Designing a minibinder against a YbjN domain-containing protein

The site on this YbjN domain-containing protein from Rothia posed a familiar chemical problem: nonpolar side chains lay among glutamines and a glutamate. A binder had to cover the greasy surface without burying polar groups that lacked partners. All structures and outcomes here were computed, with every judgment of binding drawn from a prediction of the interface and none from experiment.

Target sequence: MGFFDSALAPAAALQPLTAERLQQALTRLEVNCDEEGGNLIAQFEQGYFFFLLMGKGQLLNIRGTWRGSLPADKLPAASAFAESWNREMVLPKTYPTVFEQDSQQLVIMMAETNYPTGAGLTDEQLDELLSTGISAGLNVFEALNQNLGEA

Starting design: MIDEKIKEILREAVKELKEKHGFYDEDIWIKYEGILFLYLWEDGDFSLIDALKIADQLIYNLPYIIEEEE

Backbone model:
Amino acid sequence: MGFFDSALAPAAALQPLTAERLQQALTRLEVNCDEEGGNLIAQFEQGYFFFLLMGKGQLLNIRGTWRGSLPADKLPAASAFAESWNREMVLPKTYPTVFEQDSQQLVIMMAETNYPTGAGLTDEQLDELLSTGISAGLNVFEALNQNLGEA
Amino acid sequence: MIDEKIKEILREAVKELKEKHGFYDEDIWIKYEGILFLYLWEDGDFSLIDALKIADQLIYNLPYIIEEEE
Repeated sequence: MGFFDSALAPAAALQPLTAERLQQALTRLEVNCDEEGGNLIAQFEQGYFFFLLMGKGQLLNIRGTWRGSLPADKLPAASAFAESWNREMVLPKTYPTVFEQDSQQLVIMMAETNYPTGAGLTDEQLDELLSTGISAGLNVFEALNQNLGEA
Repeated sequence: MIDEKIKEILREAVKELKEKHGFYDEDIWIKYEGILFLYLWEDGDFSLIDALKIADQLIYNLPYIIEEEE
């Protein structure tokens, strides 16, 4: 593309994002990952993240799930939190999901970050996208613990 | 955002969409959002967050740009 004629150094040339590069980047960031269902998952105290390559490598999705939960009657409060966050913050996009466990409905909170990575990126850029997306999700989870957490 | 390079990228997106007889195609939108994002981040002196926000805003307004070009 003529749009990428800008002065990137040859050693930092843009490369396609692949699953191998994603795993290598998470290792560089010292993020301990397991595989679950063919996807990379990272566990944190506040929640966990799946890392997905979508759109034939054109999209990097970081899907976070808050470790906490709320009773079903708190869905309006959870929705209001998510709406406020999404209005004020660029990352992540936050939303409640109702999950049934042991015949009870619980509200869990999701935090998703999507990056359009199809033009390629350097390893330094990939590391920054991942670090930023993880931090943004953890910030949401911490805000949830402070504002809507159980107890 | 008044950058001539940004306008060129958006015109290419519009051209590709018109060749498919539409104003939305998920693959085309993702492709050009990625081109805009990288340009803004690398050449535009924008932070990662601002580059992403602006690229998203530009792509979201693409249907209006198509209407104005006609």

The 70-residue binder initially met the target through its second and third helices. These reached target L14, V90 and L91 in loops, Q58, Y115 and P116 in strands, and the helical residues Q125, E128, L129 and T132. Each variant was made from, and compared with, the working design, meaning the best so far. All changes refer to the binder.

Variant 1. K5D/K31M altered a first-helix lysine with no lasting target contact and a second-helix lysine that grazed target Q58. The pair was predicted to be severely damaging. No reliable binding arrangement emerged, and the effects of reversing one charge and removing another could not be separated.

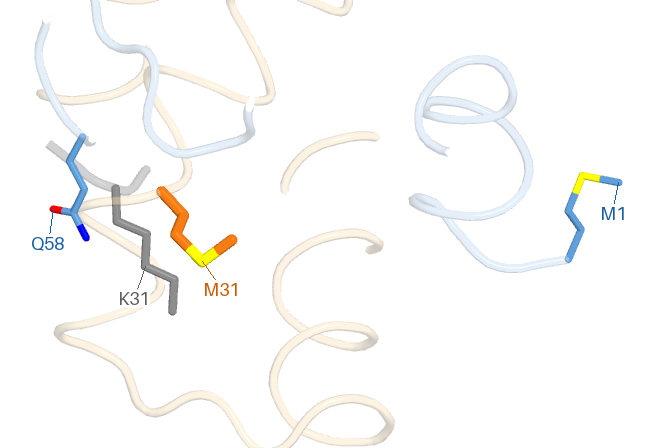
K31M near target M1 and Q58, with the old side chain gray, the new one orange and target residues blue. Throughout, dashed lines are the polar contacts of just the one model drawn; the text counts only contacts that most of the models share.

Variant 2. E33F put an aromatic ring in the second helix, where glutamate had rested against target P116. It was predicted to be tolerated, without gain, and the working design stayed the same. Phenylalanine kept that contact, and binder I30 reached target L59. The proline ring probably needed only some hydrocarbon against it, which glutamate's stem already supplied.

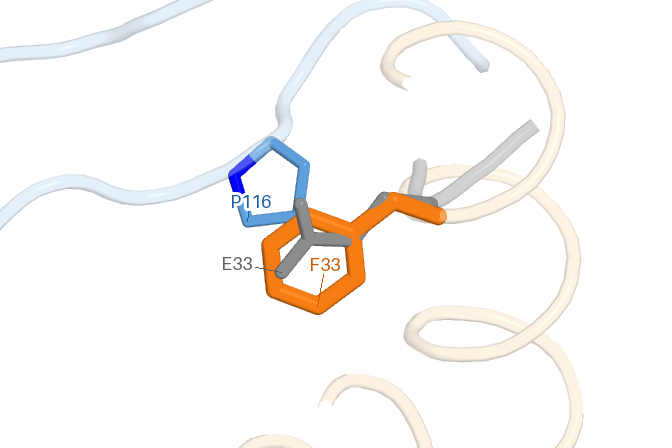
E33F beside target P116.

Variant 3. K31N alone shortened and neutralized the lysine at the edge of target Q58. The prediction was that this was severely damaging, leaving no credible complex. So light a contact did not explain the result. Since methionine had also appeared here in a damaging variant, the lysine's charge may have mattered.

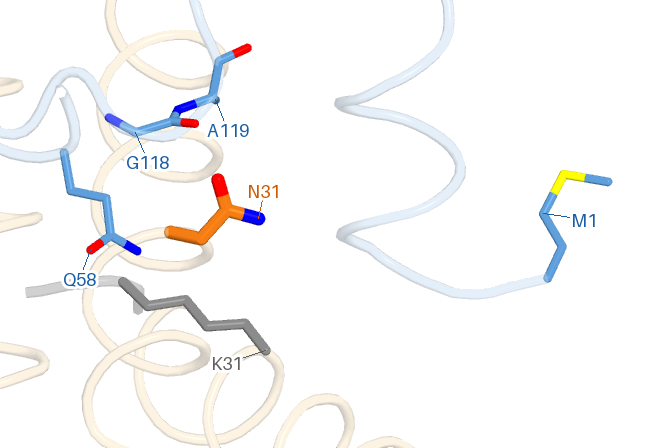
K31N near target M1, Q58, G118 and A119.

Variant 4. G34A/L48I/L52Y changed a second-helix glycine that skimmed target P116 and A119, along with two third-helix leucines. L48 had lain against target E128, L129 and T132, and L52 against L91, Y115 and P116. Together the changes were predicted to be highly damaging, and the binder's placement became uncertain. Added bulk or altered branching may have spoiled a close fit, though no single change could be blamed.

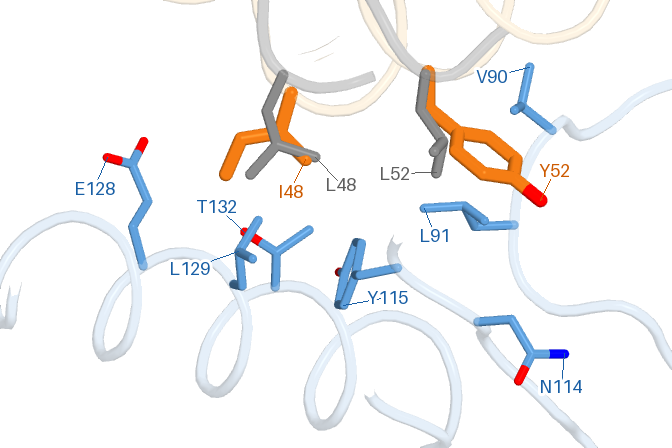
L48I/L52Y among target L91, Y115, E128, L129 and T132.

Variant 5. I35K placed a charge in the second helix, where isoleucine had only brushed target A119. This was predicted to be plainly damaging. Lysine brushed the same alanine, so the contacts offered little explanation, although a positive charge may have suited this nonpolar neighborhood poorly.

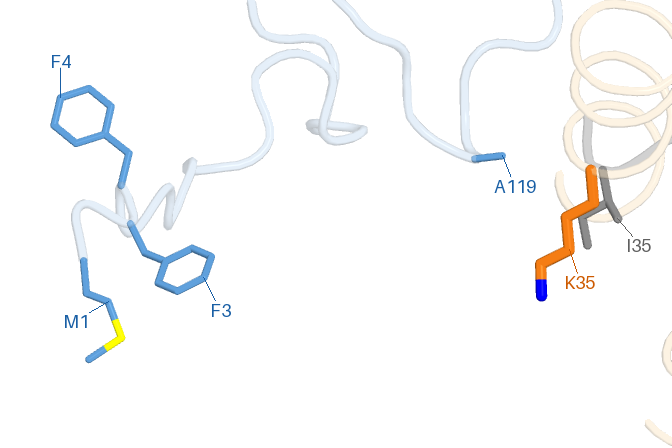
I35K near target M1, F3, F4 and A119.

Variant 6. L38I moved the branch point of a second-helix side chain that had leaned on target L14. The change was predicted to be advantageous and entered the working design. Isoleucine held L14 and also reached target A119. Branching closer to the backbone probably let the same amount of hydrocarbon fit between the two target loops more fully.

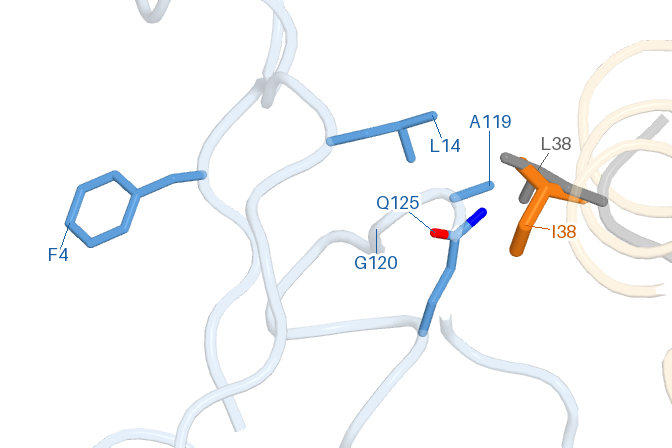
L38I with target F4, L14, A119, G120 and Q125.

Variant 7. E33Y/E42K replaced two second-helix glutamates, one against target P116 and the other now only lightly touching L14 and Q125. The combination was predicted to be clearly damaging. Tyrosine kept P116, lysine grazed target A12, L14 and Q125, and binder I30 reached target L59. Given the earlier tolerance of phenylalanine at 33, the charge reversal at 42 was the likelier cause, but it was not tested alone.

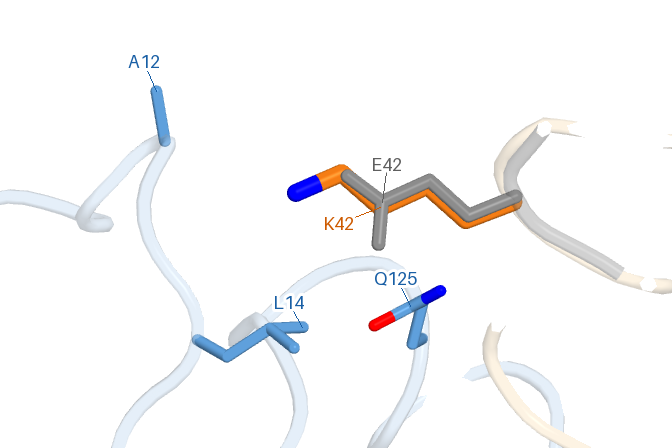
E42K near target A12, L14 and Q125.

Variant 8. I30T/F37V shrank two nonpolar residues of the second helix. I30 had contacted target Q58, while F37 had covered P116 and L129. Predicted to be severely damaging, the variant had no dependable pose. Valine probably could not span the surface that the ring had covered, though the more polar threonine may also have contributed.

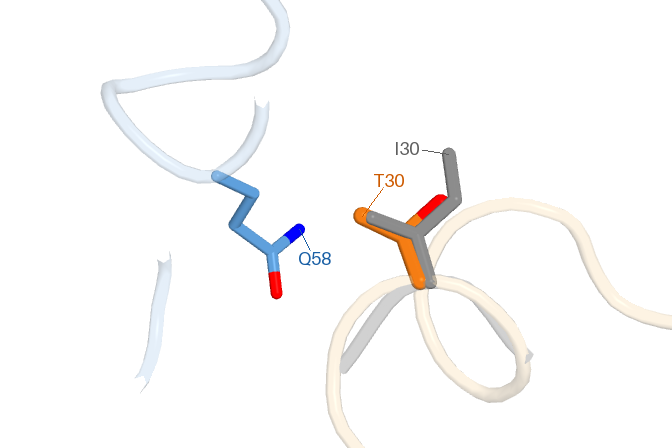
I30T near target Q58, with the variant overlaid on the earlier design's pose.

Variant 9. L48F enlarged the third-helix leucine that sat against target E128, L129 and T132. This single change was predicted to be highly damaging, and no convincing complex remained. A rigid ring probably fitted poorly against the target helix. With isoleucine also present in a damaging variant, the position seemed to favor leucine's particular shape.

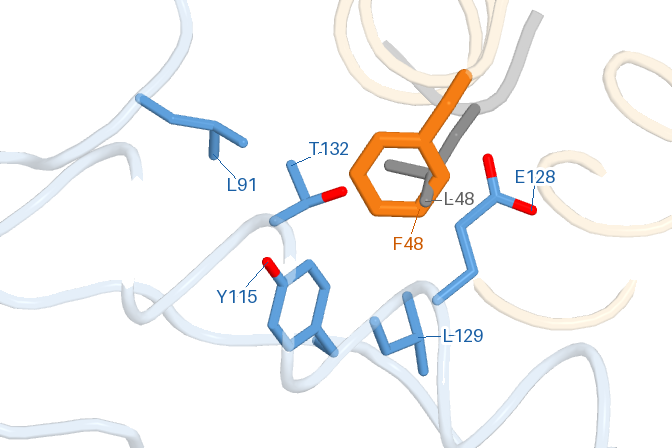
L48F among target L91, Y115, E128, L129 and T132.

Variant 10. E33G/I35Y removed the side chain resting on target P116 and enlarged the one brushing A119. The result was predicted to be plainly damaging. Glycine hardly reached P116, although tyrosine settled against A119 and binder W29 gained target L59, N114 and P116. Additional contacts thus did not guarantee improvement. Glycine may have loosened the helix, or tyrosine may have shifted the fit.

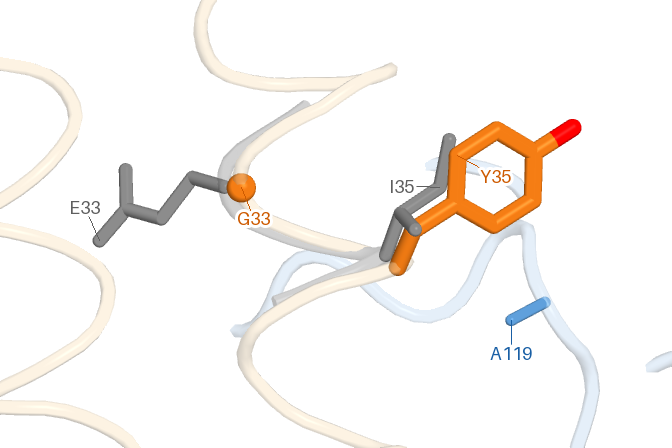
I35Y/E33G with target A119, the old binder overlaid on the new pose.

Variant 11. I35Q/E42S introduced neutral polar residues where isoleucine had skimmed target A119 and glutamate had skimmed L14 and Q125. The pair was predicted to be advantageous, and both changes were carried forward. Glutamine remained marginal at A119, while serine formed a hydrogen bond to Q125, as glutamate had in the starting design. Regaining that bond with a short, uncharged group plausibly helped, but neither change was isolated.

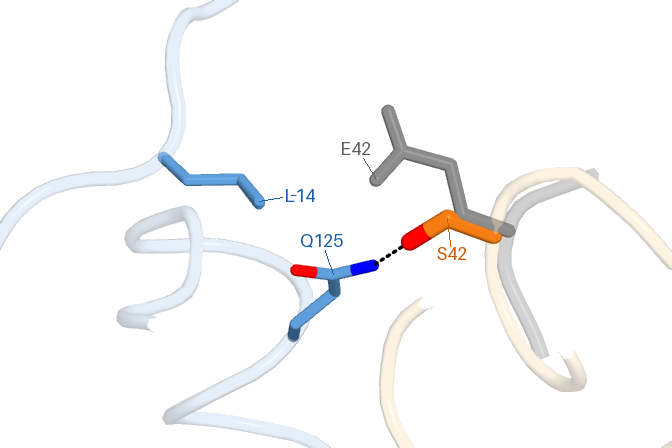
E42S beside target L14 and Q125.

Variant 12. E33G/F37H stripped away the side chain against target P116 and put a smaller, polar ring in place of the phenylalanine covering P116 and L129. This was predicted to be severely damaging, with no trustworthy pose. Histidine would have brought polar nitrogens onto a greasy patch, though glycine may have shared the blame.

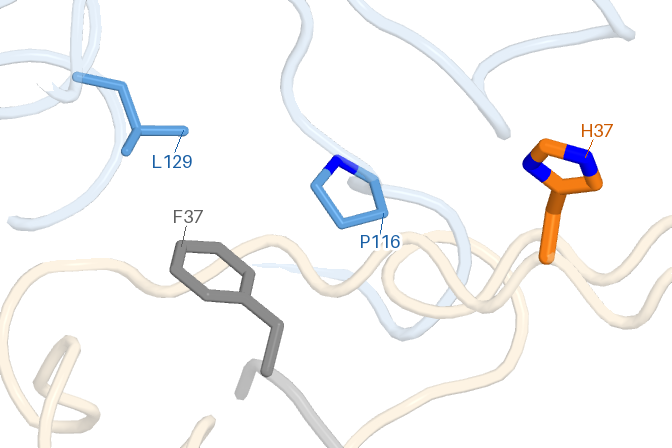
F37H near target P116 and L129, with the variant overlaid on the earlier design's pose.

Variant 13. M1P/K5V/D43V changed the binder's first residue and one charged residue in each of its first two helices, none of which had steadily touched the target. The set was predicted to be advantageous and joined the working design. P1 stayed clear of the target, V5 met target F3 and A7, and V43 grazed A7, L8 and A11. Binder E8 gained target F3, and binder I9 and Q35 gained F4, while binder K53 largely lost V90. Trading charges for valines probably offered a nonpolar surface to the target's N-terminal helix, although the credit belonged to the set.

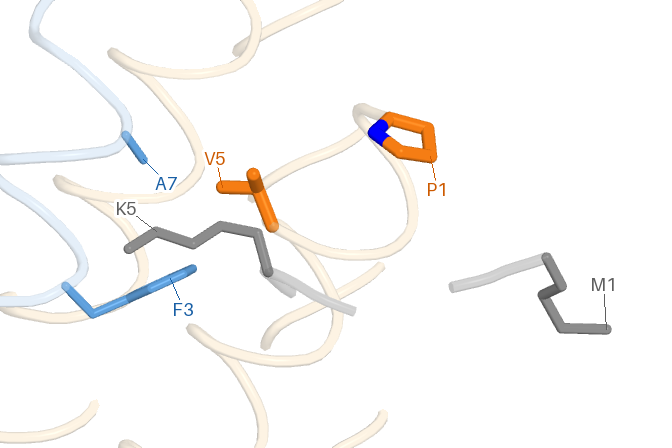
K5V/M1P with target F3 and A7.

Variant 14. F23L/E26L/Q57Y altered a loop residue and one residue each in the second and third helices, all without persistent target contacts. The variant was predicted to be highly damaging and could not be placed reliably. The contacts did not account for this, and a disturbance of the binder's own fold was only one possibility.

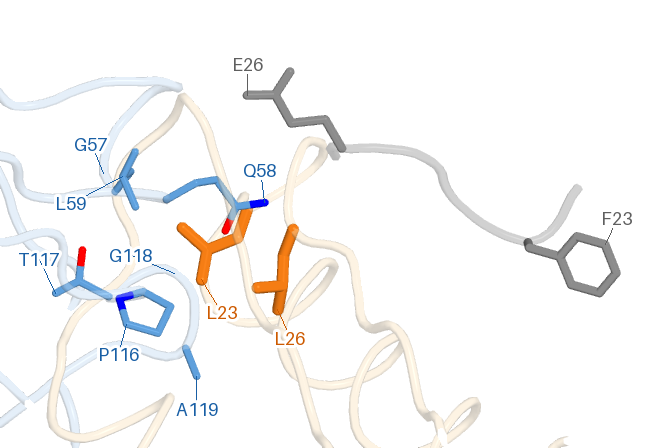
F23L/E26L near target Q58, L59 and P116, with the variant overlaid on the earlier design's pose.

Variant 15. E33P/L48F/L52I changed the residue on target P116 and the leucines lying against E128 and L129 and against L91, Y115 and P116, respectively. Severely damaging was again the prediction, with no credible arrangement of the chains. L48F had been enough to do this in an earlier design, and proline may also have disrupted the second helix. The effect of L52I remained unknown.

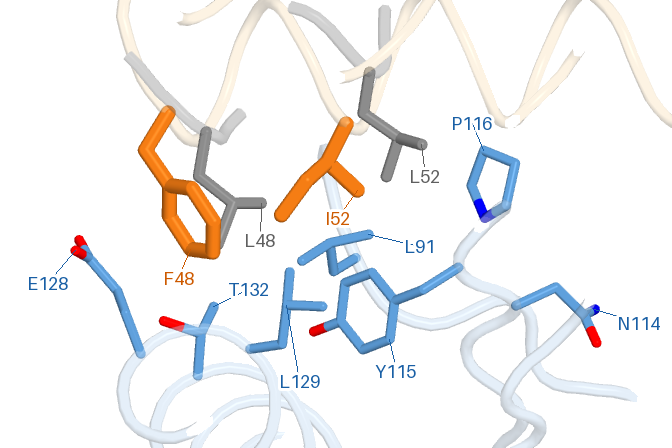
L48F/L52I among target L91, Y115, P116, E128 and L129.

Variant 16. L36I rebranched a second-helix residue that had no regular contact with the target. It was predicted to be tolerated but brought no benefit, and was not kept. Isoleucine also stayed out of the interface, which probably explained why the swap that had helped at 38 made no difference here.

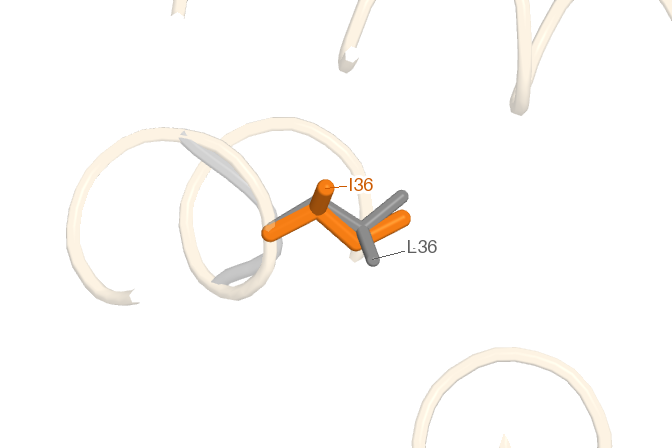
L36I, with no target residue close enough to be drawn.

Variant 17. G34M/S42D/K53R replaced the glycine skimming target P116 and A119, the serine bonded to Q125, and a third-helix lysine grazing V90. These changes were predicted to be severely damaging, and no well-defined complex resulted. Both variants that added a side chain at 34 had fared very poorly, suggesting a lack of room there, but each had included other changes.

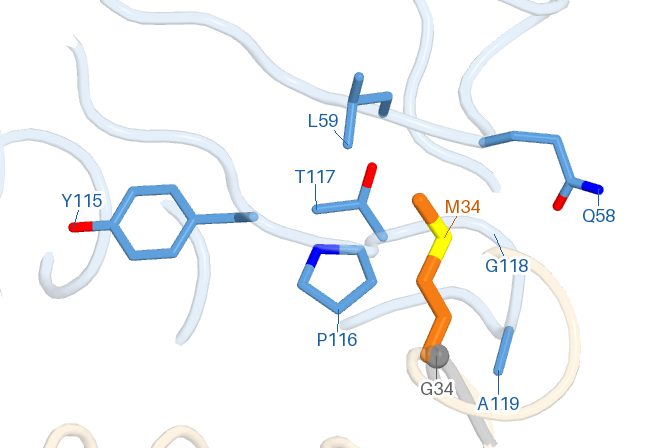
G34M near target Y115, P116 and A119, with the variant overlaid on the earlier design's pose.

Variant 18. E4P/E26L removed glutamates from the first and second helices, neither in steady contact with the target. The pair was predicted to be highly damaging, leaving the pose unresolved. Interface contacts gave no explanation. Proline may have distorted the first helix, or E26L, shared with variant 14, may have been responsible.

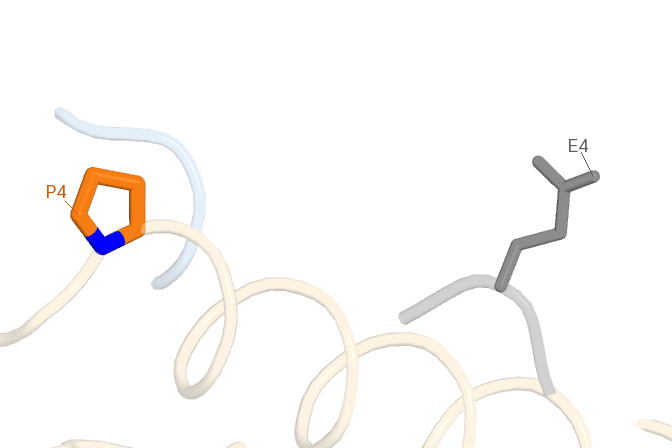
E4P, with the variant overlaid on the earlier design's pose and no target residue close enough to be drawn.

Variant 19. E33M exchanged the glutamate against target P116 for a flexible, nonpolar side chain. The change was predicted to be tolerated, essentially neutral, and was not adopted. Methionine kept the contact, as phenylalanine had, suggesting that neither the charge nor extra hydrophobicity mattered much here.

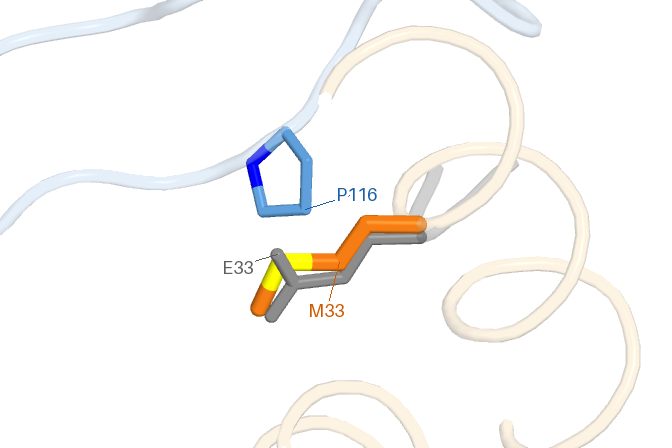
E33M beside target P116.

The best design overall was variant 13, which carried M1P/K5V/I35Q/L38I/E42S/D43V. Its modelled interface was well defined, and it was predicted to bind far better than the starting design.

Final design: PIDEVIKEILREAVKELKEKHGFYDEDIWIKYEGQLFIYLWSVGDFSLIDALKIADQLIYNLPYIIEEEE

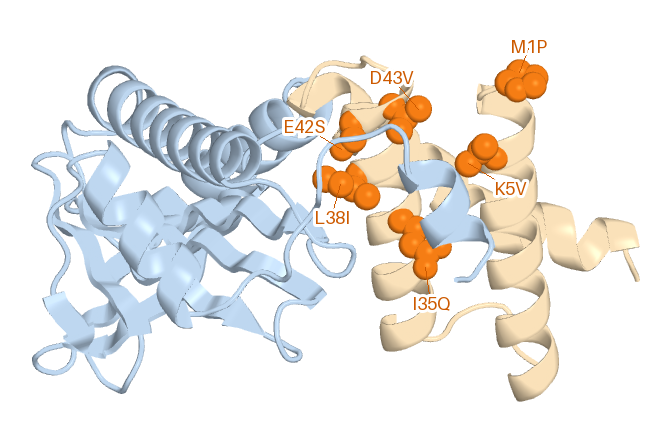
The final complex, with the target pale blue, the binder pale orange and side chains differing from the start as orange spheres.

The predictions favored a closely fitted nonpolar center. Binder F37 supplied an aromatic ring over target P116 and L129, and L48 a leucine against E128 and L129. I49 and L52 provided aliphatic cover for V90, L91, Y115 and P116, while I38 bridged L14 and A119 better than leucine had. I30 met target Q58, and the large ring of W41 lay across Q125, E128 and L129, although W41 and I49 were never varied.

Around that center, the favored design had a small, neutral hydrogen-bonding residue at 42 for target Q125, and a neutral glutamine at 35 against F4. Binder V5, I9, Y39 and V43 offered largely nonpolar surface to target F3, F4, A7 and L8, with binder E8 also against F3. Position 33 accepted glutamate, phenylalanine or methionine.

The clearest changes to avoid, each predicted to be damaging alone, were phenylalanine at 48, asparagine at 31 and lysine at 35. On the weaker evidence of combined changes, the predictions also favored keeping G34, L52 and E26, and avoiding smaller or polar residues at 37, lysine or aspartate at 42, glycine at 33, and new prolines within the helices.